The target is a peptidase C39 domain-containing protein from Rothia, possibly a single domain of it: MKRLPVIKQLTATGCGAACLAMMAKSLGIKLSYAEAAEVCSPGRDGVNALTILKGAQQLGMRGRGLRVEVDSFTALELPVILHWGFNHFVVLEKWNGANGTIVDPNHGRRRVDWEEVDSKFTGVCMQK

The starting binder is an antibody Fv, with VH and VL each numbered sequentially: VH: QVQLKESGPGLVAPSQSLSITCTVSGFSMGLRSVHWVRQPPGKGLEWLGMMSSRESNEYNSALKSRLSISKDNSKSQVFLKMNSLQTDDTAMYYCASFLWEFEKNHAYWGQGTSVTVSS VL: DIVMTQSPSSLAMSVGQKVTMNCKSSQSLYFSQFQKNFLAWYQQKPGQSPKLLIYFASTRDSGVPDRFIGSGSGTDFTLTISSVEAEDLADYFCQQRLAKSRTFGGGTKVEIK

Backbone model:
């Protein structure tokens, strides 16, 4: 029942780095937002799921990207990073099959229901 | 260690319904998605549908009116039902899992079950 | 549904010859978040279930011989067998994995003369 630290993004494009930092801390890896941002953003291309996964792997995490459905969330080993909306990332901390808790680098920790997750989740998640 | 195995009726009369069971084992994360694919004798693979969520299952648009996919998580089983069978529904029916991971795709296929639609 | 079109439908080759088959999708299979084309190739030998050969358009699955070469991007993809062997007698299918509907091409039958 260990709660994730809430790490907010410092820039408009820093949501992936914030999520990676939260995931790393859940594994006992000491990683600042700034260090996560360096690992995730090596160039001009910005942050996408690939750069987050490569960053995780550089830190010695497994860093697996999966295509899944919301029905499968009960089978996932949480926490996981979710690709959210058009170009955002959040961390799913808890899920009971209908409701859960996300940690959003923009808005902090909040509750979500199935309808919002189904609407926002793109199908791409990243495991530790 | 993922295994999928189909079980079906073998022979079905025209206009009747087809029911096939896919039993899944060796998947520690639970049942994620199971796809149904058929292959008429000497022909290609035709994707039929998938169990996604109860409200958003996806079906081959040409066959959607005749197809229903459901599951029983306690038995690790996925069910395909197809109505109003005709002789051109004669095929090998497979269940399969097509998972994607960043470094590797996974494709697990059952051995298939033969269904003949004949009077 | 994303429509997948394969050509040719069949071909017959002698051992050692180069085999080329094509797959065209009705829409791009490029997924920008992972910078990958979500296209797979399968081999199906007589009497067997399909076997994954290639994923992400050009990555060979574990244990697949180097003679199997996937290429292409976007909507146009090619599977090449650089020097065909007798054991390559099979049907070959492309599959898109971008949409939930995971549709297949019509197949290419490769026969050995």
């Amino acid at each position: 029942m260990k709660r994730l630290p809430v790490i907010k993004q410092l820039t408009a494009t820093g949501c992936g780095a914030a999520c990676l930092a939260m995931m790393a801390k859940s594994l006992g890896i000491k990683l600042s937002y700034a260090e996560a941002a360096e690992v995730c953003s090596p160039g001009r291309d910005g942050v996408n799921a690939l750069t987050i996964l490569k960053g995780a792997q550089q830190l010695g995490m497994r860093g697996r990207g999966l295509r899944v459905e919301v029905d499968s969330f009960t089978a996932l080993e949480l926490p996981v990073i979710l690709h959210w909306g058009f170009n955002h990332f959040v961390v799913l901390e808890k899920w009971n099959g209908a409701n859960g808790t996300i940690v959003d680098p923009n808005h902090g920790r909040r509750r979500v229901d199935w309808e919002e997750v189904d609407s926002k989740f793109t199908g791409v998640c990243m495991q530790k | 260690q993922v295994q999928l195995k189909e079980s079906g009726p073998g022979l079905v009369a025209p206009s009747q319904s087809l029911s096939i069971t896919c039993t899944v084992s060796g998947f520690s994360m639970g049942l994620r998605s199971v796809h149904w694919v058929r292959q008429p004798p000497g022909k290609g693979l035709e994707w039929l549908g998938m169990m996604s969520s109860r409200e958003s299952n996806e079906y081959n648009s040409a066959l959607k009116s005749r197809l229903s996919i459901s599951k029983d998580n306690s038995k690790s089983q996925v069910f395909l039902k197809m109505n109003s069978l005709q002789t051109d529904d004669t095929a090998m029916y497979y269940c399969a899992s097509f998972l994607w991971e960043f470094e590797k795709n996974h494709a697990y296929w059952g051995q298939g079950t033969s269904v003949t639609v004949s009077s | 549904d994303i429509v997948m079109t394969q050509s040719p439908s069949s071909l017959a080759m002698s051992v050692g010859q180069k085999v080329t088959m094509n797959c065209k999708s009705s829409q791009s299979l490029y997924f920008s978040q992972f910078q990958k084309n979500f296209l797979a190739w399968y081999q199906q030998k007589p009497g067997q279930s399909p076997k994954l050969l290639i994923y992400f358009a050009s990555t060979r699955d574990s244990g697949v011989p180097d003679r199997f070469i996937g290429s292409g991007s976007g909507t146009d993809f090619t599977l090449t067998i650089s020097s065909v062997e007798a054991e390559d007698l099979a049907d070959y299918f492309c599959q898109q994995r971008l949409a939930k509907s995971r549709t297949f091409g019509g197949g290419t039958k490769v026969e050995i003369k």

The site includes a target helix bearing Ala49, Leu50, Leu53 and Gln57, and a strand running from Arg64 to Arg67, followed by the acidic Glu69 and Asp71. Asn48, His83 and Val124 also belong to this surface. All structures and binding changes here come from a computational model's assessment of predicted interfaces, and none is measured.

What happens when VL serine 32, in CDR-L1, mutates to histidine? Predicted binding hardly changes, so the parent sequence, the best design so far, keeps serine. Serine only grazes target Asn48, whereas histidine rests against it and adds a backbone hydrogen bond, without evident benefit.

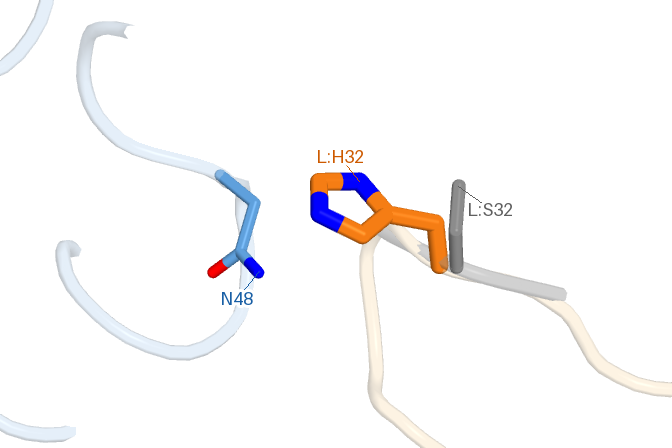
VL serine 32 to histidine beside target Asn48, with the old side chain gray, the new one orange and the target blue. Here and below, any dashes link polar atoms that lie close in one sampled model; the text counts only contacts that most of the models share.

How does VH glutamate 101 to isoleucine fare in CDR-H3? It is predicted to destabilize the complex. Glutamate forms a salt bridge with target Arg64 and lies against Leu66. The variant cannot be placed reliably, but losing the charge pair is a plausible cause.

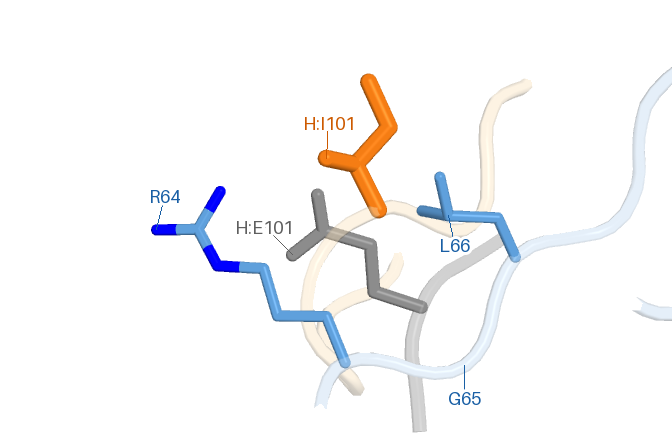
VH glutamate 101 to isoleucine, overlaid on the parent pose near target Arg64 and Leu66.

What about VH serine 52 to aspartate, in CDR-H2? This is a poorer predicted binder, with an uncertain pose. Serine hydrogen-bonds to target Glu69, and a carboxylate there would probably be repelled by this acidic stretch.

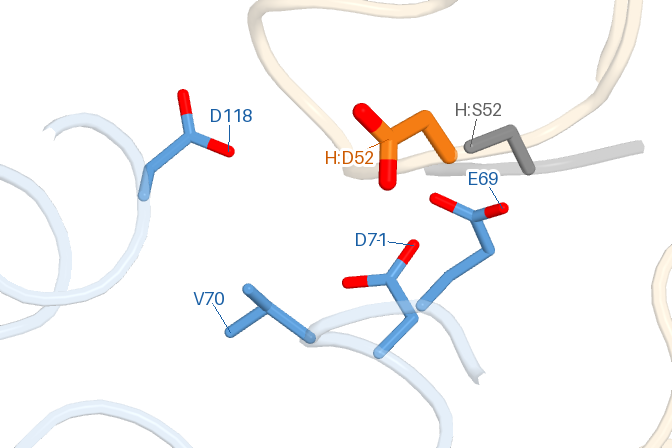
VH serine 52 to aspartate near target Glu69, Asp71 and Asp118.

Back in CDR-H3, what does VH glutamate 101 to tryptophan do? It underperforms in silico and yields no dependable structure. Neither isoleucine nor tryptophan can form the salt bridge to target Arg64, which suggests that hydrophobic bulk cannot substitute for charge here.

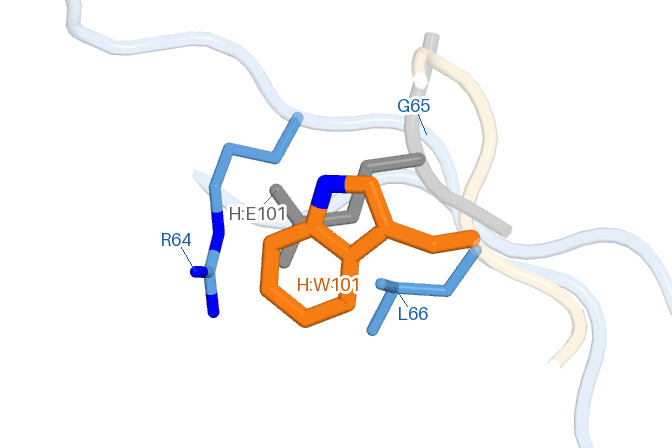
VH glutamate 101 to tryptophan near target Arg64, Gly65 and Leu66.

How does CDR-L1 respond to VL phenylalanine 34 to leucine? The mutation is predicted to be damaging. The ring nestles against target Ala49, Leu53 and Val124. Leucine's placement is unresolved, but its smaller side chain may cover this nonpolar patch less well.

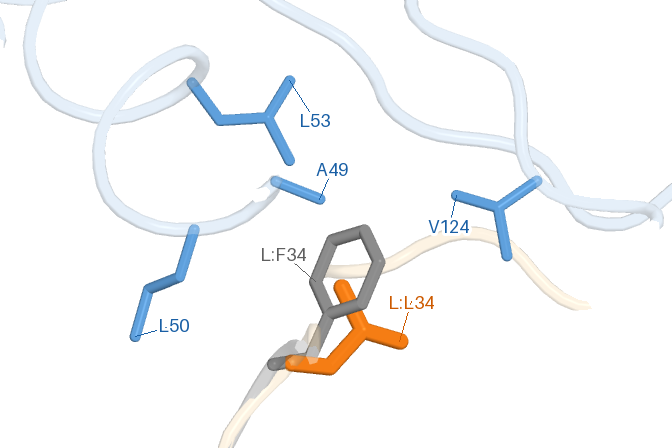
VL phenylalanine 34 to leucine among target Ala49, Leu53 and Val124.

And VH methionine 29 to arginine, in CDR-H1? This step is computed to be unfavorable. Methionine leans on target Leu76, a hydrophobic neighbor that probably suits a charged group poorly, though there is no trustworthy pose to confirm it.

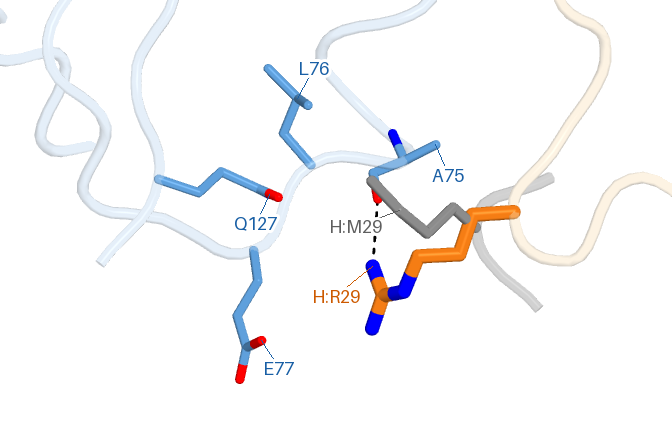
VH methionine 29 to arginine near target Ala75, Leu76 and Glu77.

What follows from VL arginine 97 to histidine, in CDR-L3? It is predicted to stabilize the complex and joins the parent sequence. A backbone hydrogen bond to target Arg67 gives way to a glancing contact. Elsewhere, VH Leu31 meets target Ala75, while VL Lys100 loses its packing against target Glu69. These contacts offer no clear explanation, although less positive charge near Arg67 may help.

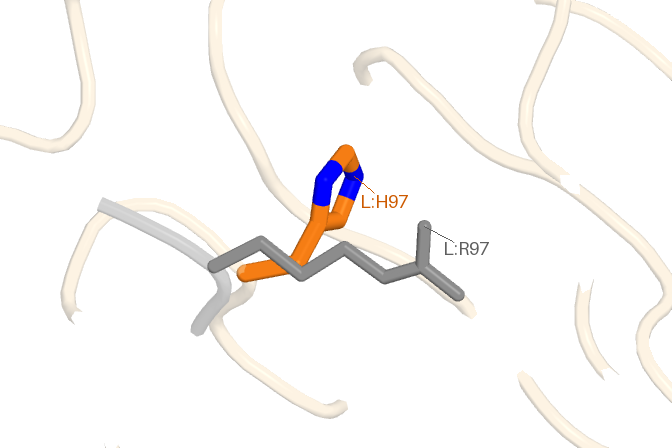
VL arginine 97 to histidine, with no target residue near enough to draw.

Where does VH serine 53 to tyrosine, in CDR-H2, lead? To a poorer predicted binder than the new parent sequence. Tyrosine keeps serine's contact with target Asp71 and adds a backbone hydrogen bond. However, hydrogen bonds from VH Ser52 to target Glu69 and from VL Gln33 to target Ala49 disappear, so the larger ring may shift the overall fit.

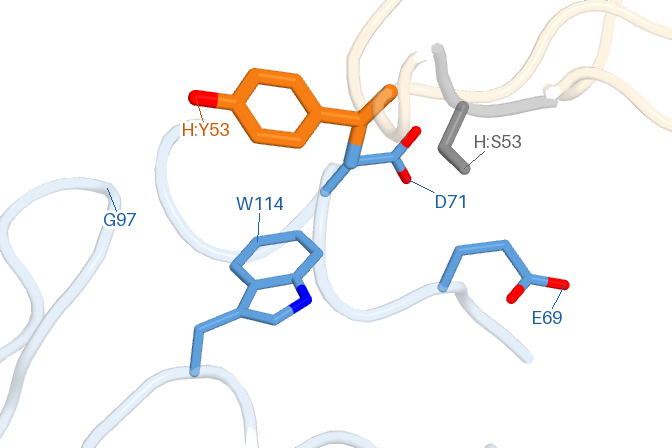
VH serine 53 to tyrosine near target Glu69, Asp71 and Trp114.

What is the effect of VL leucine 98 to serine, in CDR-L3? It is predicted to be severely damaging, and leaves the pose uncertain. Leucine's backbone hydrogen bond to target Arg67 doesn't explain this, since serine could make it too. Perhaps the side chain supports the loop's shape.

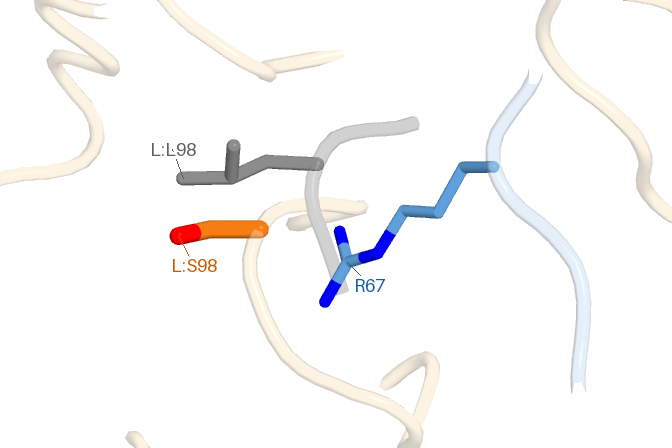
VL leucine 98 to serine beside target Arg67.

How does VH phenylalanine 102 to threonine play out in CDR-H3? It is predicted to be tolerated, with no gain, so it is not carried forward. Threonine gives up the ring's contact with target Leu50 but keeps Leu53 and the backbone pairing with Gly65. An added hydrogen bond from its hydroxyl to the Gly65 backbone may compensate.

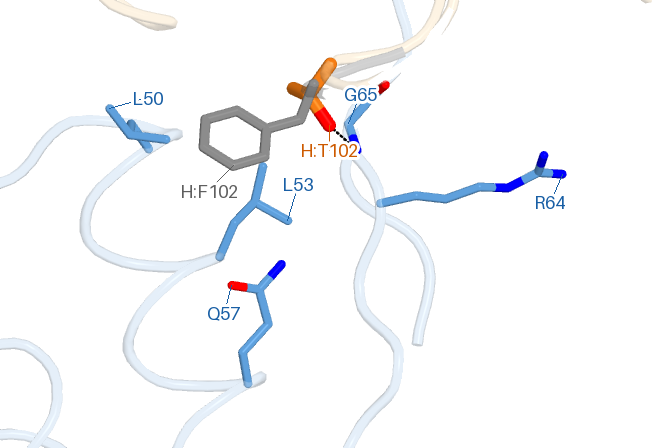
VH phenylalanine 102 to threonine near target Leu50, Leu53 and Gly65.

What does VH serine 52 to lysine bring? The computed effect is neutral, and serine stays. Lysine lies against target Glu69 without serine's hydrogen bond. That bond therefore looks replaceable, supporting the idea that aspartate's problem is its negative charge.

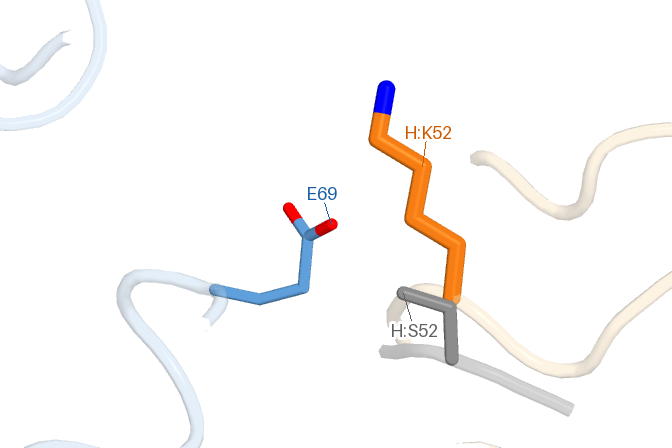
VH serine 52 to lysine beside target Glu69.

What if the mutation is VH phenylalanine 102 to isoleucine? This variant outperforms in silico and becomes the parent sequence. Isoleucine retains target Leu50, Leu53 and the backbone bond to Gly65, and adds packing against Ala49 and Gly65. Nearby, VL Gln33 gains a hydrogen bond to target His83. A branched, fully nonpolar side chain seems to fit between helix and strand better than a flat ring or the smaller threonine.

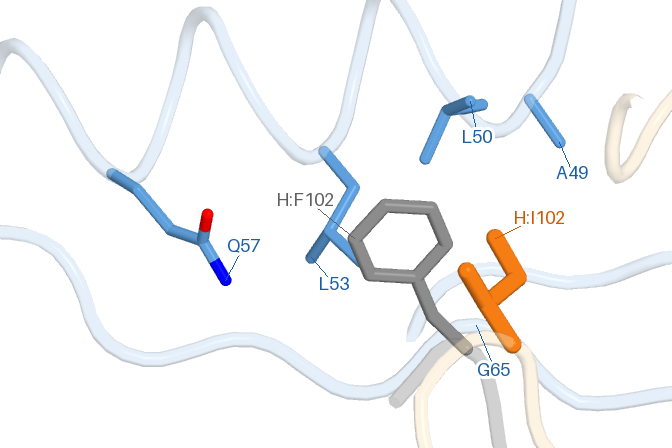
VH phenylalanine 102 to isoleucine among target Ala49, Leu50, Leu53 and Gly65.

In the same loop, how does VH tryptophan 100 to glutamine compare? It is predicted to be highly advantageous and enters the parent sequence. Both residues lie against target Arg67 and pair with its backbone, but glutamine adds a side-chain hydrogen bond to it. VL Gln35 also gains one to target Asn48. A slim, polar amide probably partners this arginine better than a bulky indole.

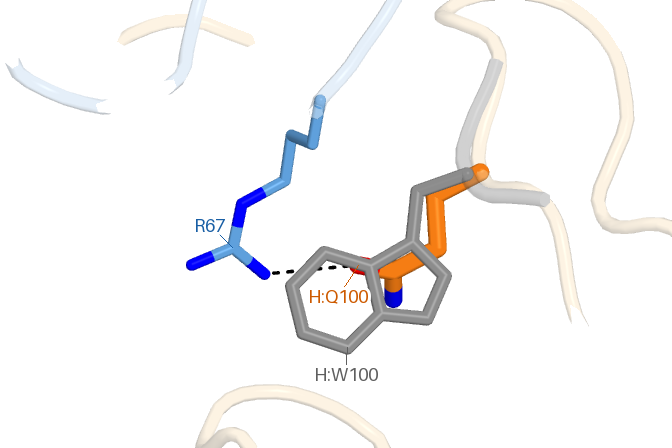
VH tryptophan 100 to glutamine beside target Arg67.

And VH glutamate 103 to tyrosine, further along CDR-H3? Modelled binding stays about level, and glutamate remains. Both touch target Leu53 and hydrogen-bond to Gln57. Tyrosine's extra packing against Leu50 and Gln57 brings no clear advantage.

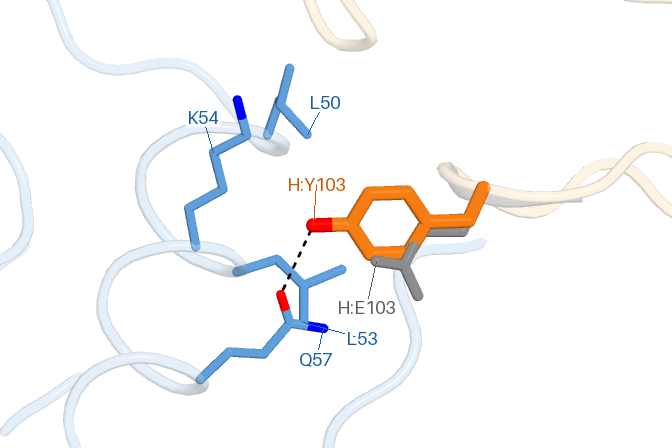
VH glutamate 103 to tyrosine near target Leu50, Leu53 and Gln57.

What comes of VL glutamine 33 to methionine, in CDR-L1? The step is computed to be unfavorable. Methionine preserves the packing against target Asn48, His83 and Val124, and the backbone pairing with Ala49 and Leu50. It loses the amide's hydrogen bonds to His83 and the Ala49 backbone, which likely accounts for the drop.

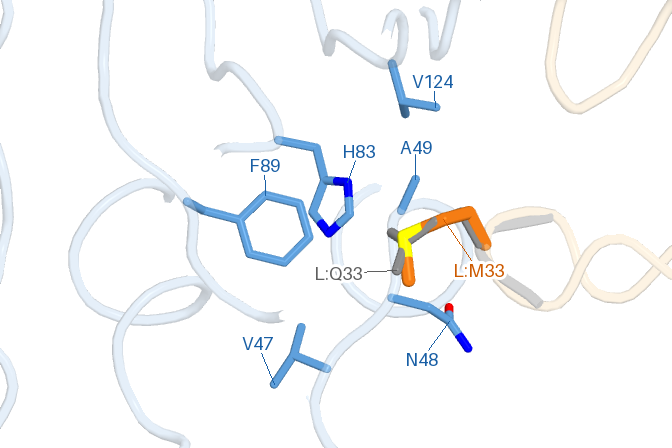
VL glutamine 33 to methionine among target Asn48, Ala49, His83 and Val124.

How about VL glutamine 33 to phenylalanine? It is predicted to destabilize the complex greatly, and no reliable pose emerges. Like methionine, it cannot supply the amide's hydrogen bonds, and its rigid ring may also crowd the space by target His83.

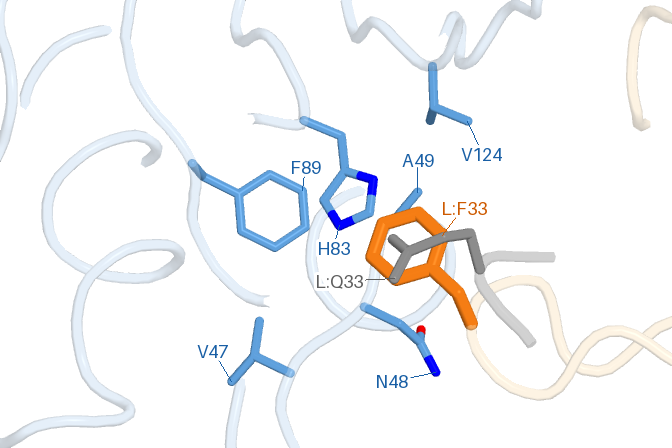
VL glutamine 33 to phenylalanine, overlaid on the parent pose near target Asn48, His83 and Val124.

The best design overall combines VL arginine 97 to histidine, VH phenylalanine 102 to isoleucine and VH tryptophan 100 to glutamine. It is a far better predicted binder than the start, with a confidently modelled interface: VH: QVQLKESGPGLVAPSQSLSITCTVSGFSMGLRSVHWVRQPPGKGLEWLGMMSSRESNEYNSALKSRLSISKDNSKSQVFLKMNSLQTDDTAMYYCASFLQEIEKNHAYWGQGTSVTVSS VL: DIVMTQSPSSLAMSVGQKVTMNCKSSQSLYFSQFQKNFLAWYQQKPGQSPKLLIYFASTRDSGVPDRFIGSGSGTDFTLTISSVEAEDLADYFCQQHLAKSRTFGGGTKVEIK

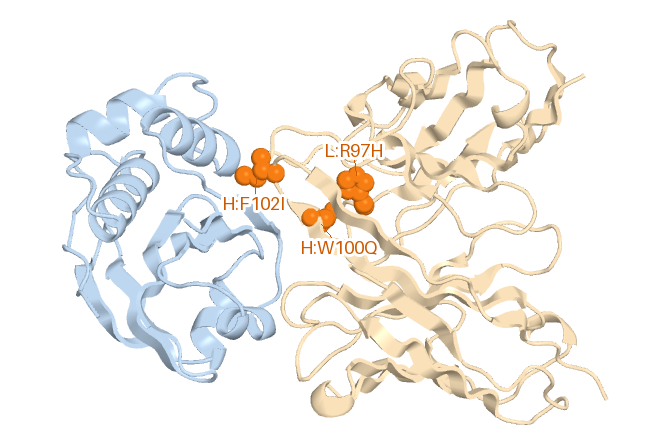
The final complex, with the target pale blue, the binder pale orange and the mutated side chains as orange spheres.

Against this target, the predictions favor a CDR-H3 that pairs with the backbone of the Arg64 to Arg67 strand and matches the chemistry along it. That means a polar amide at VH 100 for target Arg67, an acid at VH 101 for target Arg64, and a branched hydrophobe at VH 102 against the helix. In VL, they favor glutamine at 33 for its hydrogen bonds, an aromatic ring at 34 by target Val124, histidine over arginine at 97, and leucine at 98.

There is some latitude at VL 32, VH 52 and VH 103. The changes to avoid, by the same predictions, are an acid at VH 52 facing target Glu69, a large ring at VH 53, arginine at VH 29, serine at VL 98, and nonpolar replacements for VH Glu101 or VL Gln33.